Q: How does a small protein grip a site made mostly of β-strands, where hydrophobic and aromatic side chains lie among polar and charged groups?

A: It has to cover the greasy surfaces closely while finding partners for any polar groups it takes out of water.

Q: The target is a bacterial lipocalin-like domain-containing protein: MGESFEGNFNVDAMHTMDGSNYQIAASGEASEYGRVYLSYTFSNKLSLNEMGEFTGYAWTQNGEDIVTATLQGVWKKNGAVFDMYTFDAVSNGVINVATGELDLVNKTMKFKVAPLK

The starting design is a 72-residue minibinder: NNNGIKITLEQKKIVIFIVDGEEIIYYVAIYEVEKGDESSIWALVIQIKGDETTIYLYNLEEDTLETKTIKN

This is the structural model for those sequences.
Amino acid sequence: MGESFEGNFNVDAMHTMDGSNYQIAASGEASEYGRVYLSYTFSNKLSLNEMGEFTGYAWTQNGEDIVTATLQGVWKKNGAVFDMYTFDAVSNGVINVATGELDLVNKTMKFKVAPLK
Amino acid sequence: NNNGIKITLEQKKIVIFIVDGEEIIYYVAIYEVEKGDESSIWALVIQIKGDETTIYLYNLEEDTLETKTIKN
């Protein structure tokens, strides 16, 4: 497992068309990726109380280098915040796993990220 | 052997990348596993790259990783 790092992002928007699936846009910077934009869709396909799944996409730019990723995982409500457990497949061939915290009240999204290889 | 293991949450995806002209395929499953009174979040990742297949099994809550690579 590679060296872990933290990502601290701001929630830019939350959107829903049906009251059940929520699109969350976030952005910030992460050390090796530079500028990061995240786009998630949070869902609850099994109608479980206080837990569900998400998918998403990341777009990053560091100078002239653009990297994208697909994001997939599960969320669990933890009091006033949501725990996130995510697996990210990065276009440069890196796999990242992360645990995170989504705070919709304070509009923050924080991760501890570890590359697998 | 089924020792009371129950999966209560599941996310699955197949991801295909082209990196430097090489195709890399990931099969990803993330799930919550309940065993008795304990639960944990696991990631199963199968990476197919060239003639190698690498299997990752990772406990996202305890930060533990098992890896096995297989060549054709």

How well do they fit together?

A: The starting design has no reliably predicted placement on the target. All structures and binding effects here, however plausible, are predictions and not measurements. Each round mutates the best design so far and is compared with it.

Q: Round 1 makes K13F in the binder's first strand and L60F in a loop. Without a placement, neither old residue has assignable contacts. What happens?

A: The variant is a far better predicted binder, and both mutations carry forward. F13 rests against target Q72 and F87, while F60 lies on target Y85, T86, A98 and T99. The rings probably supply broad surfaces for burial, though this round cannot divide the credit.

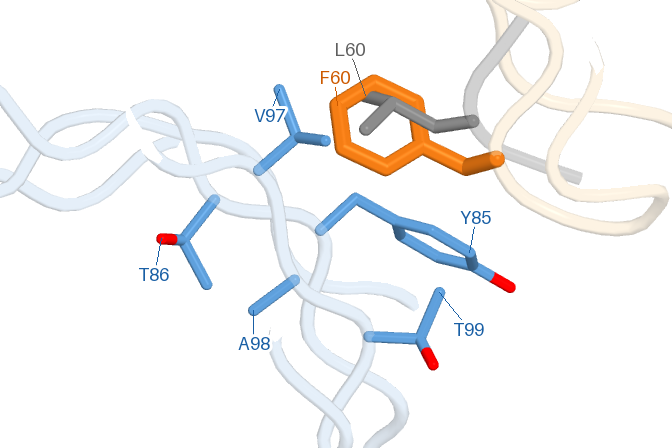
Binder mutation L60F, with the old side chain gray, the new one orange, and target residues including Y85, T86 and T99 blue. Here and below, any dashes link polar atoms that lie close in one sampled model; the text follows the consensus of the predictions, so the two can differ.

Q: Round 2 tries L9F and E10Q in the first strand. L9 only grazes target L46, and E10 lies against target M51 and V74.

A: Predicted affinity is about the same, so neither is kept. F9 still only grazes L46. Q10 retains the old contacts and adds target G52 and a hydrogen bond to target E53, which may merely replace a bond to water.

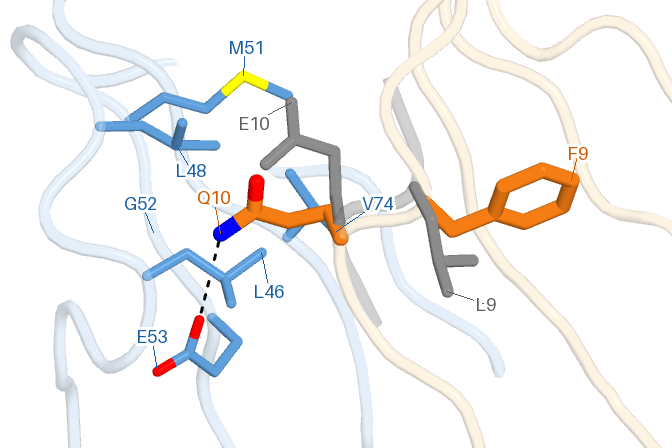
E10Q and L9F beside target L46, M51, E53 and V74.

Q: Round 3 is F17L, farther along that strand, where phenylalanine covers target A89, V90, G93 and I95. How does leucine compare?

A: It is expected to enhance affinity and is kept. L17 touches only A89 and G93, so the extent of contact does not explain the gain. Leucine may fit this patch more comfortably than a rigid ring.

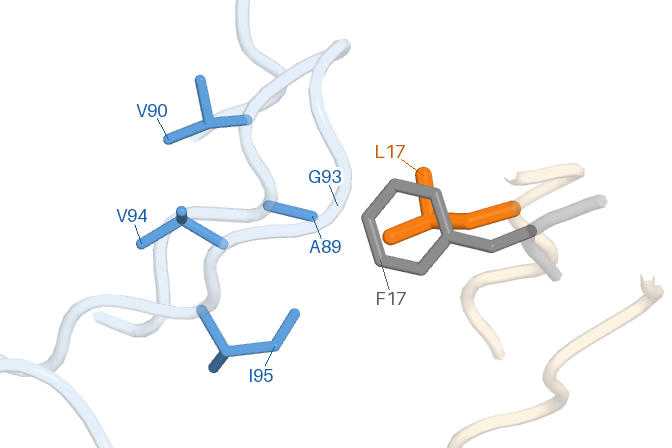
F17L beside target A89, V90, G93 and I95.

Q: Round 4 makes V19L, where the first-strand valine just reaches target N92 and G93.

A: Predicted binding hardly changes, and valine stays. Leucine settles against both residues, but binder Q11 loses its hydrogen bond to the backbone of target F54 as contacts rearrange along the strand. Gains and losses may cancel.

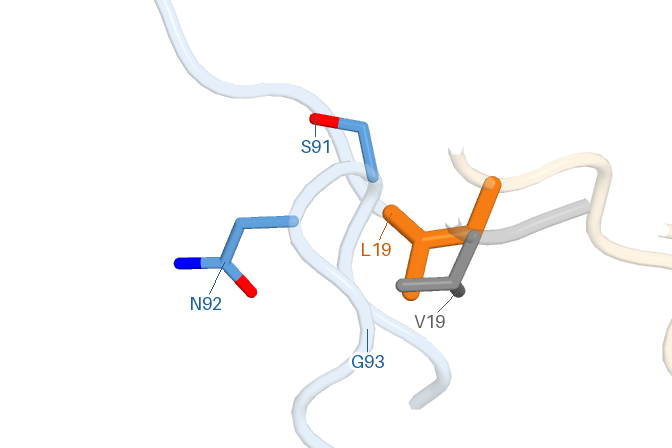
V19L near target S91, N92 and G93.

Q: Round 5 takes E10Q alone, at the glutamate lying on target M51 and V74. Does the charge matter?

A: Affinity is expected to stay level, and the mutation is set aside. Glutamine touches the same pair, suggesting that this contact relies on the side chain's carbon stem more than its charge.

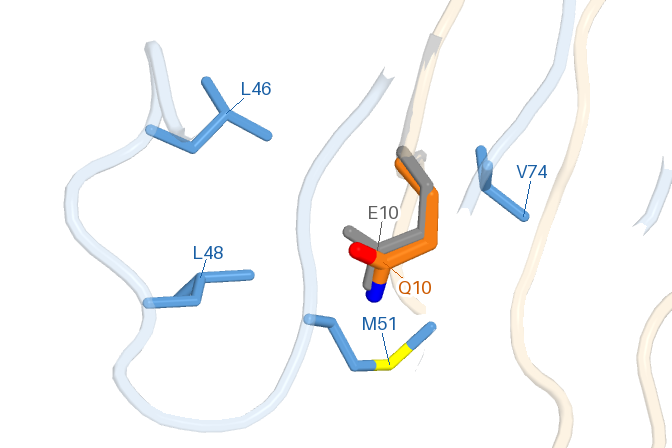
E10Q near target L46, L48, M51 and V74.

Q: Round 6 combines E32N and F60V. E32, in the second strand, touches target M51 and forms a salt bridge with target K76. F60 covers the patch around target Y85.

A: This is a far poorer predicted binder, with no dependable placement, and is dropped. Asparagine cannot form the salt bridge, and valine offers much less surface than phenylalanine. Either loss, or both, could be responsible.

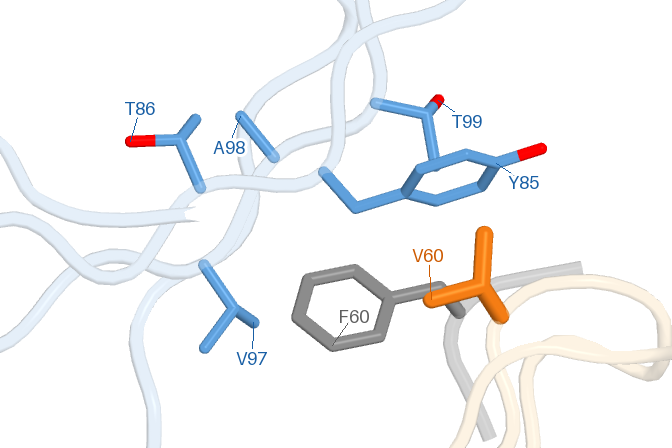
F60V laid onto the earlier design's pose, near target Y85, T86, A98 and T99.

Q: Round 7 makes V28M and E32Y in the second strand. V28 touches target F87, while E32 meets target M51 and K76.

A: The pair is predicted to weaken binding greatly and is discarded. M28 reaches target Q72 as well as F87. Y32 still touches M51 and K76, but the salt bridge is gone, as is binder Q11's bond to target F54. Lost polar pairing or added bulk may be to blame, with neither mutation isolated.

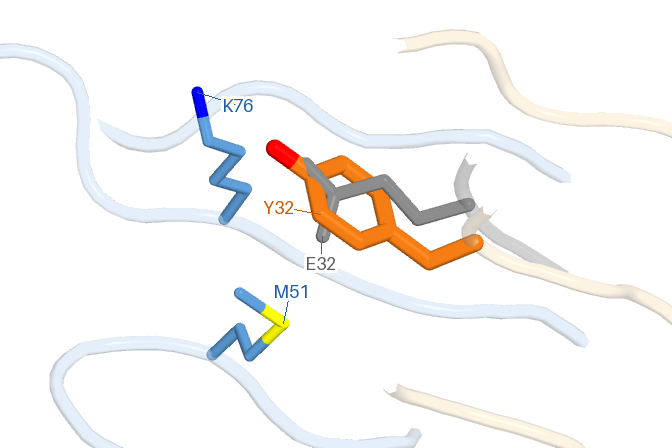
E32Y beside target M51 and K76.

Q: Round 8, E10Y, puts a ring where glutamate meets target M51 and V74. What follows?

A: It is a comparable predicted binder and is not kept. Tyrosine adds target L48, but binder E32 leaves M51 and binder S39 loses a hydrogen bond to target K76, plausibly an even trade.

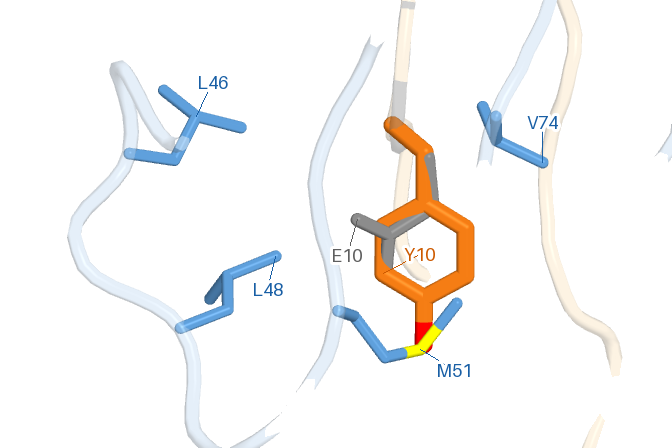
E10Y near target L48, M51 and V74.

Q: Round 9 pairs E10R with F60Q, changing the residues on target M51 and V74 and on the Y85 patch.

A: Together they are expected to reduce affinity sharply, so both are dropped. R10 retains only M51, and Q60 only Y85. Uncovering that patch is a likely cause, although the charge reversal may contribute.

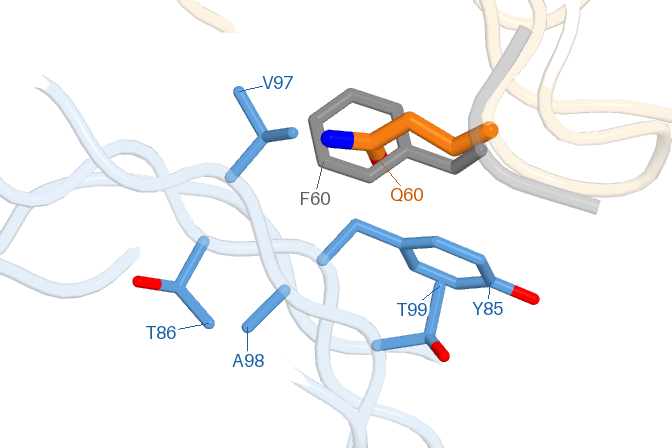
F60Q beside target Y85, T86, A98 and T99.

Q: Round 10 is L17R, replacing the leucine against target A89 and G93.

A: Predicted affinity is little altered, and leucine stays. Arginine touches target A89 and S91, with some contacts rearranging elsewhere. Its long carbon stem may stand in for leucine while the charged tip stays in water.

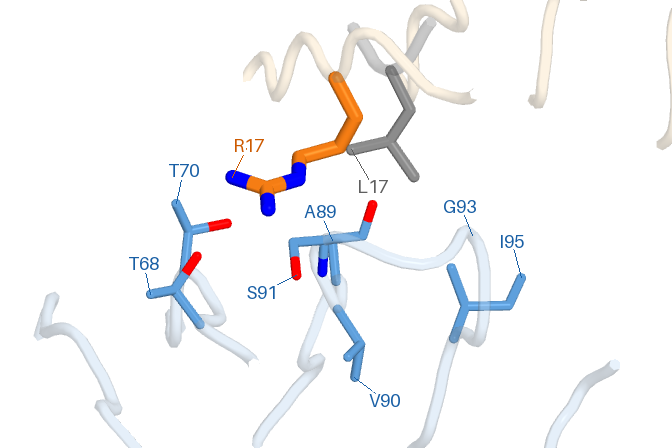
L17R near target A89, S91 and G93.

Q: Round 11 makes Q11R and F60E. Q11, in the first strand, touches target E53 and hydrogen-bonds to the target backbone at F54 and G73. F60 occupies the Y85 patch.

A: Binding is predicted to weaken severely, no trustworthy placement remains, and neither is kept. Arginine may fail to reproduce glutamine's bonding geometry, and glutamate would bring charge onto a largely nonpolar surface. Their effects cannot be separated here.

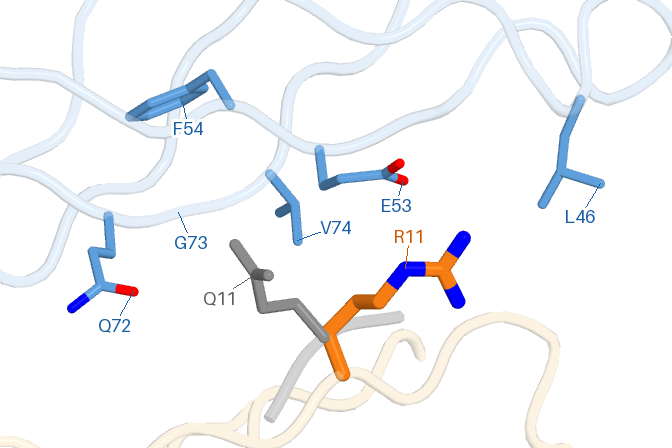
Q11R laid onto the earlier design's pose, near target E53, F54 and G73.

Q: Round 12 tries I30Y and I41R. I30, in the second strand, sits on target G73 and V74, and I41, in the third, on target Y85.

A: The result is a poorer predicted binder and is set aside. The binder shifts: Y30 now meets target Y85, A98 and T99 and hydrogen-bonds to the backbone of T86 and A98, while R41 scarcely reaches T99. Binder Q11 loses its bond to target F54. The new contacts apparently do not repay the disruption.

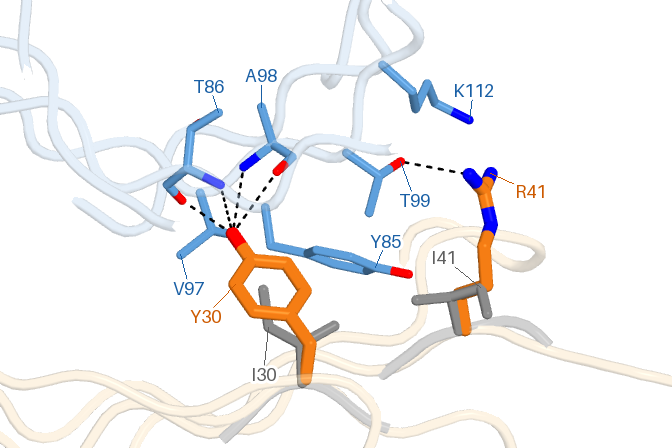
I30Y and I41R, with the old binder laid onto the new pose, near target Y85, T86, A98 and T99.

Q: Round 13 makes E61M and L65E. Loop residue E61 hydrogen-bonds to target Y85, and L65, in the fifth strand, touches target L116.

A: No appreciable change in affinity is expected, and neither carries forward. M61 leans on Y85, while E65 hydrogen-bonds to the backbone of target K117. Both positions may be tolerant, or the effects may offset each other.

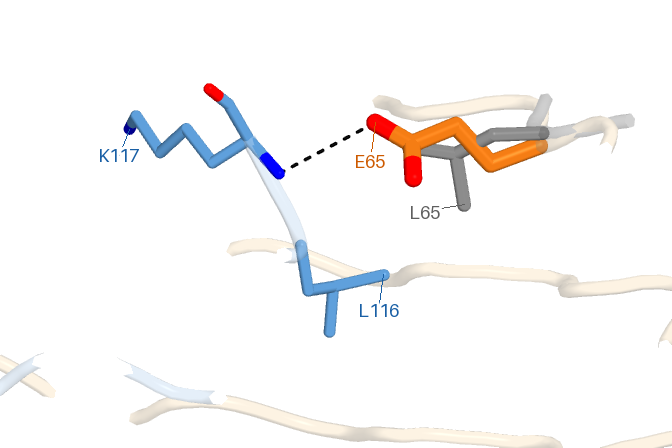
L65E beside target L116 and K117.

Q: Round 14 is F60Q by itself, at the ring covering target Y85, T86, A98 and T99. How does it fare?

A: It is expected to reduce affinity greatly, so phenylalanine stays. The variant has no reliable placement. This isolates position 60 as important, probably because a flexible amide cannot replace a buried hydrophobic ring.

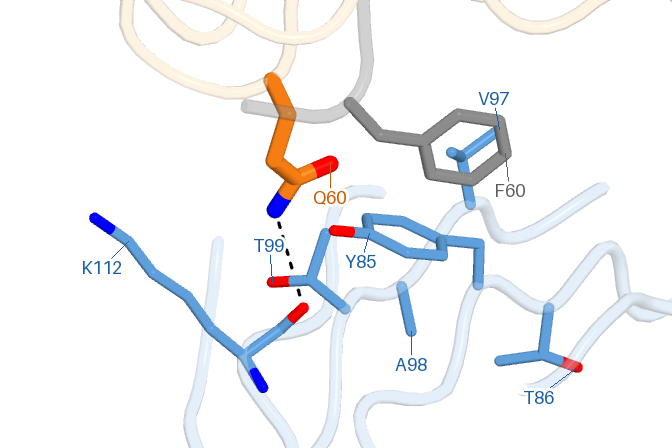
F60Q with target Y85, T86, V97, A98, T99 and K112.

Q: Round 15 combines F13Y and L65V. F13 lies on target Q72 and F87, and L65 on target L116.

A: Predicted binding is similar, and the best design so far stands. V65 keeps L116 and adds target M1. Y13 leaves F87, touches target T55, Q72 and G73, and hydrogen-bonds to the backbone of F54 and G73. Binder Q11 loses its own bond to F54, so tyrosine may largely be taking over an existing interaction.

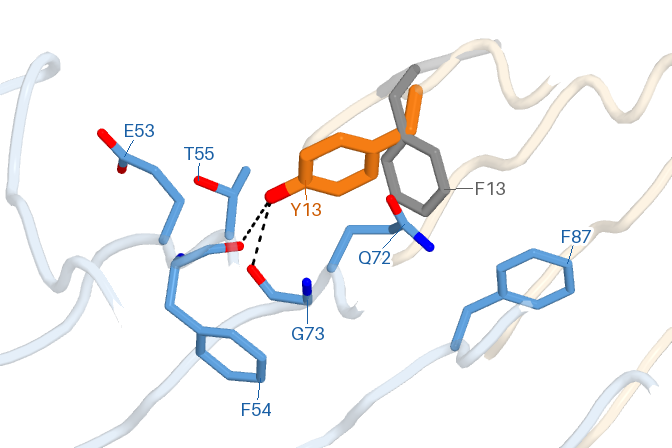
F13Y near target F54, T55, Q72, G73 and F87.

Q: Round 16 makes L17A and L65I, changing the leucine on target A89 and G93 and the one on target L116.

A: The pair is predicted to weaken binding and is dropped. I65 still touches L116, but A17 makes no lasting contact, and binder V45 loses L116. Alanine's short reach is the likelier cause, though it is not tested alone.

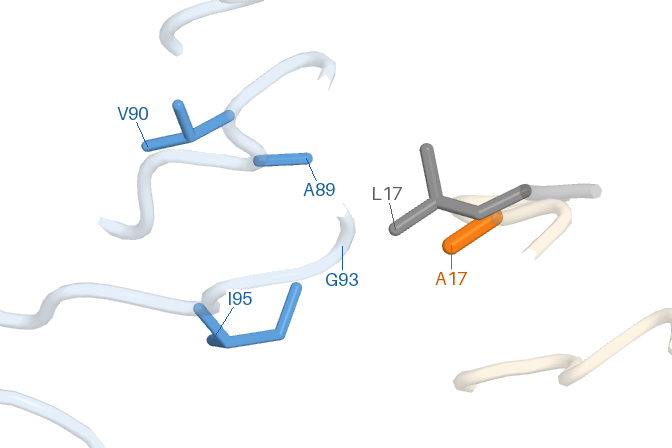
L17A near target A89, V90, G93 and I95.

Q: Round 17 tries E10L and E61N. E10 lies on target M51 and V74, and E61 hydrogen-bonds to target Y85.

A: These are predicted to strengthen binding, and both are kept. L10 touches the same pair, while N61 only brushes Y85. Leucine may suit those nonpolar neighbors better, and shedding two charges may make burial cheaper. Neither mutation can take sole credit.

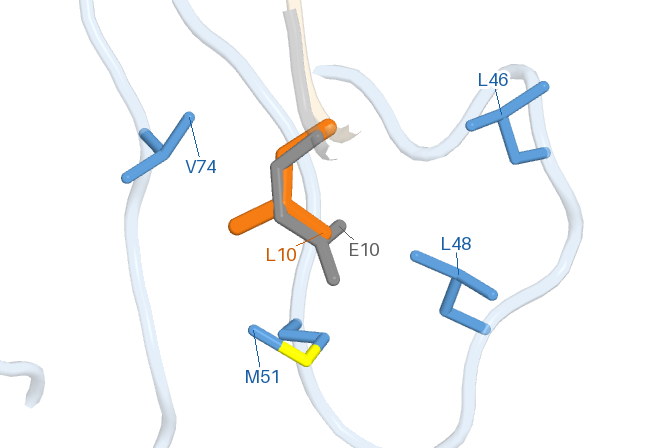
E10L near target L46, L48, M51 and V74.

Q: Round 18 is I14T, at a first-strand residue with only glancing contact to target Q72.

A: Expected affinity is essentially unchanged, and isoleucine stays. Threonine makes equally little contact, suggesting that this side chain contributes little to the interface.

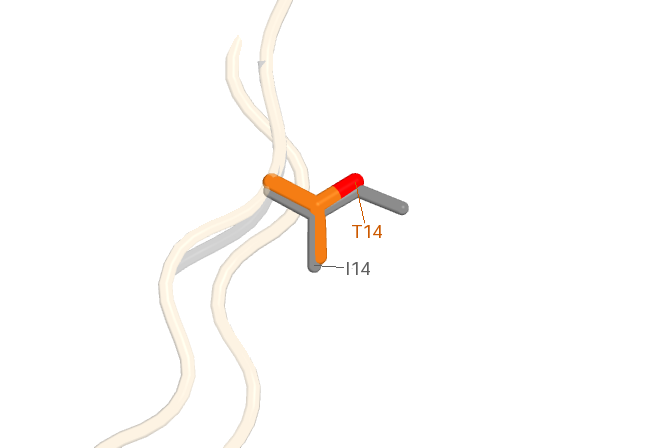
I14T, with no target residue close enough to be drawn.

Q: Round 19 makes L17W and N61I. L17 meets target A89 and G93, and N61 brushes target Y85.

A: This is a poorer predicted binder, and neither is kept. W17 covers target A89, V90 and I95, and I61 rests on Y85, so the contacts alone do not explain the loss. Together with round 3, it suggests that rings fit position 17 less well, although N61I may share the blame.

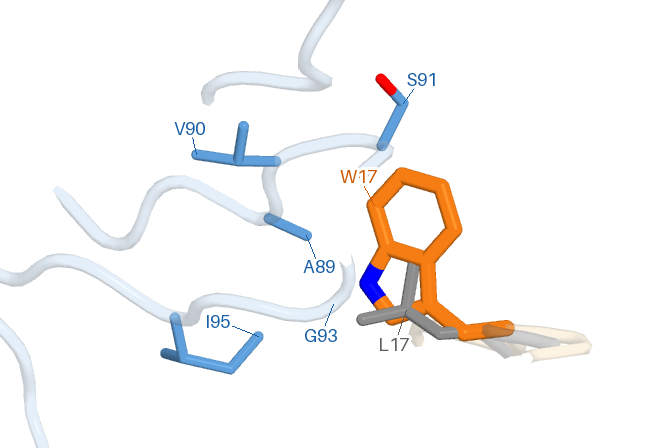
L17W near target A89, V90, G93 and I95.

Q: Which design is best overall?

A: The one from round 17, carrying E10L, K13F, F17L, L60F and E61N. It is a far better predicted binder than the start, with a confidently modelled interface.

Its sequence is: NNNGIKITLLQKFIVILIVDGEEIIYYVAIYEVEKGDESSIWALVIQIKGDETTIYLYNFNEDTLETKTIKN

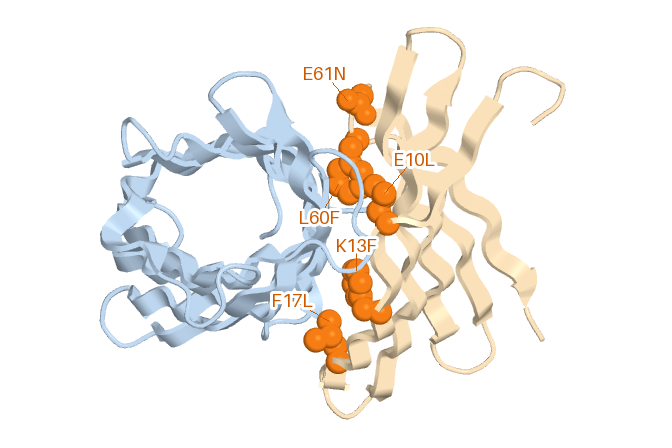
The final complex, with the target pale blue, the binder pale orange, and side chains that differ from the start as orange spheres.

Q: What does this target want from a binder?

A: The predictions favor a broad hydrophobic face with a few well-placed polar groups. The clearest preference is phenylalanine at binder position 60, which in the final model covers target Y85, T86, V97, A98 and T99. They also favor an aromatic ring at 13, near target Q72, and a flexible side chain with some reach at 17, either leucine or arginine. Leucine at 10, on target M51 and V74, is favored together with asparagine at 61.

Binder V28, I30 and I41 extend the nonpolar face, along with Y26, V45, Y56 and Y58, whose replacement is untested. The modelled polar links are binder Q11 to the target backbone at F54 and G73, and binder E32 and S39 to target K76. Binder positions 9, 14, 19 and 65 appear more forgiving.

The predictions disfavor glutamine at 60. On the weaker evidence of paired mutations, they also disfavor valine or glutamate there, alanine or tryptophan at 17, removing the acid at 32, and bulky replacements at 30 and 41. Extra contacts alone do not reliably raise predicted affinity, especially when they displace existing ones.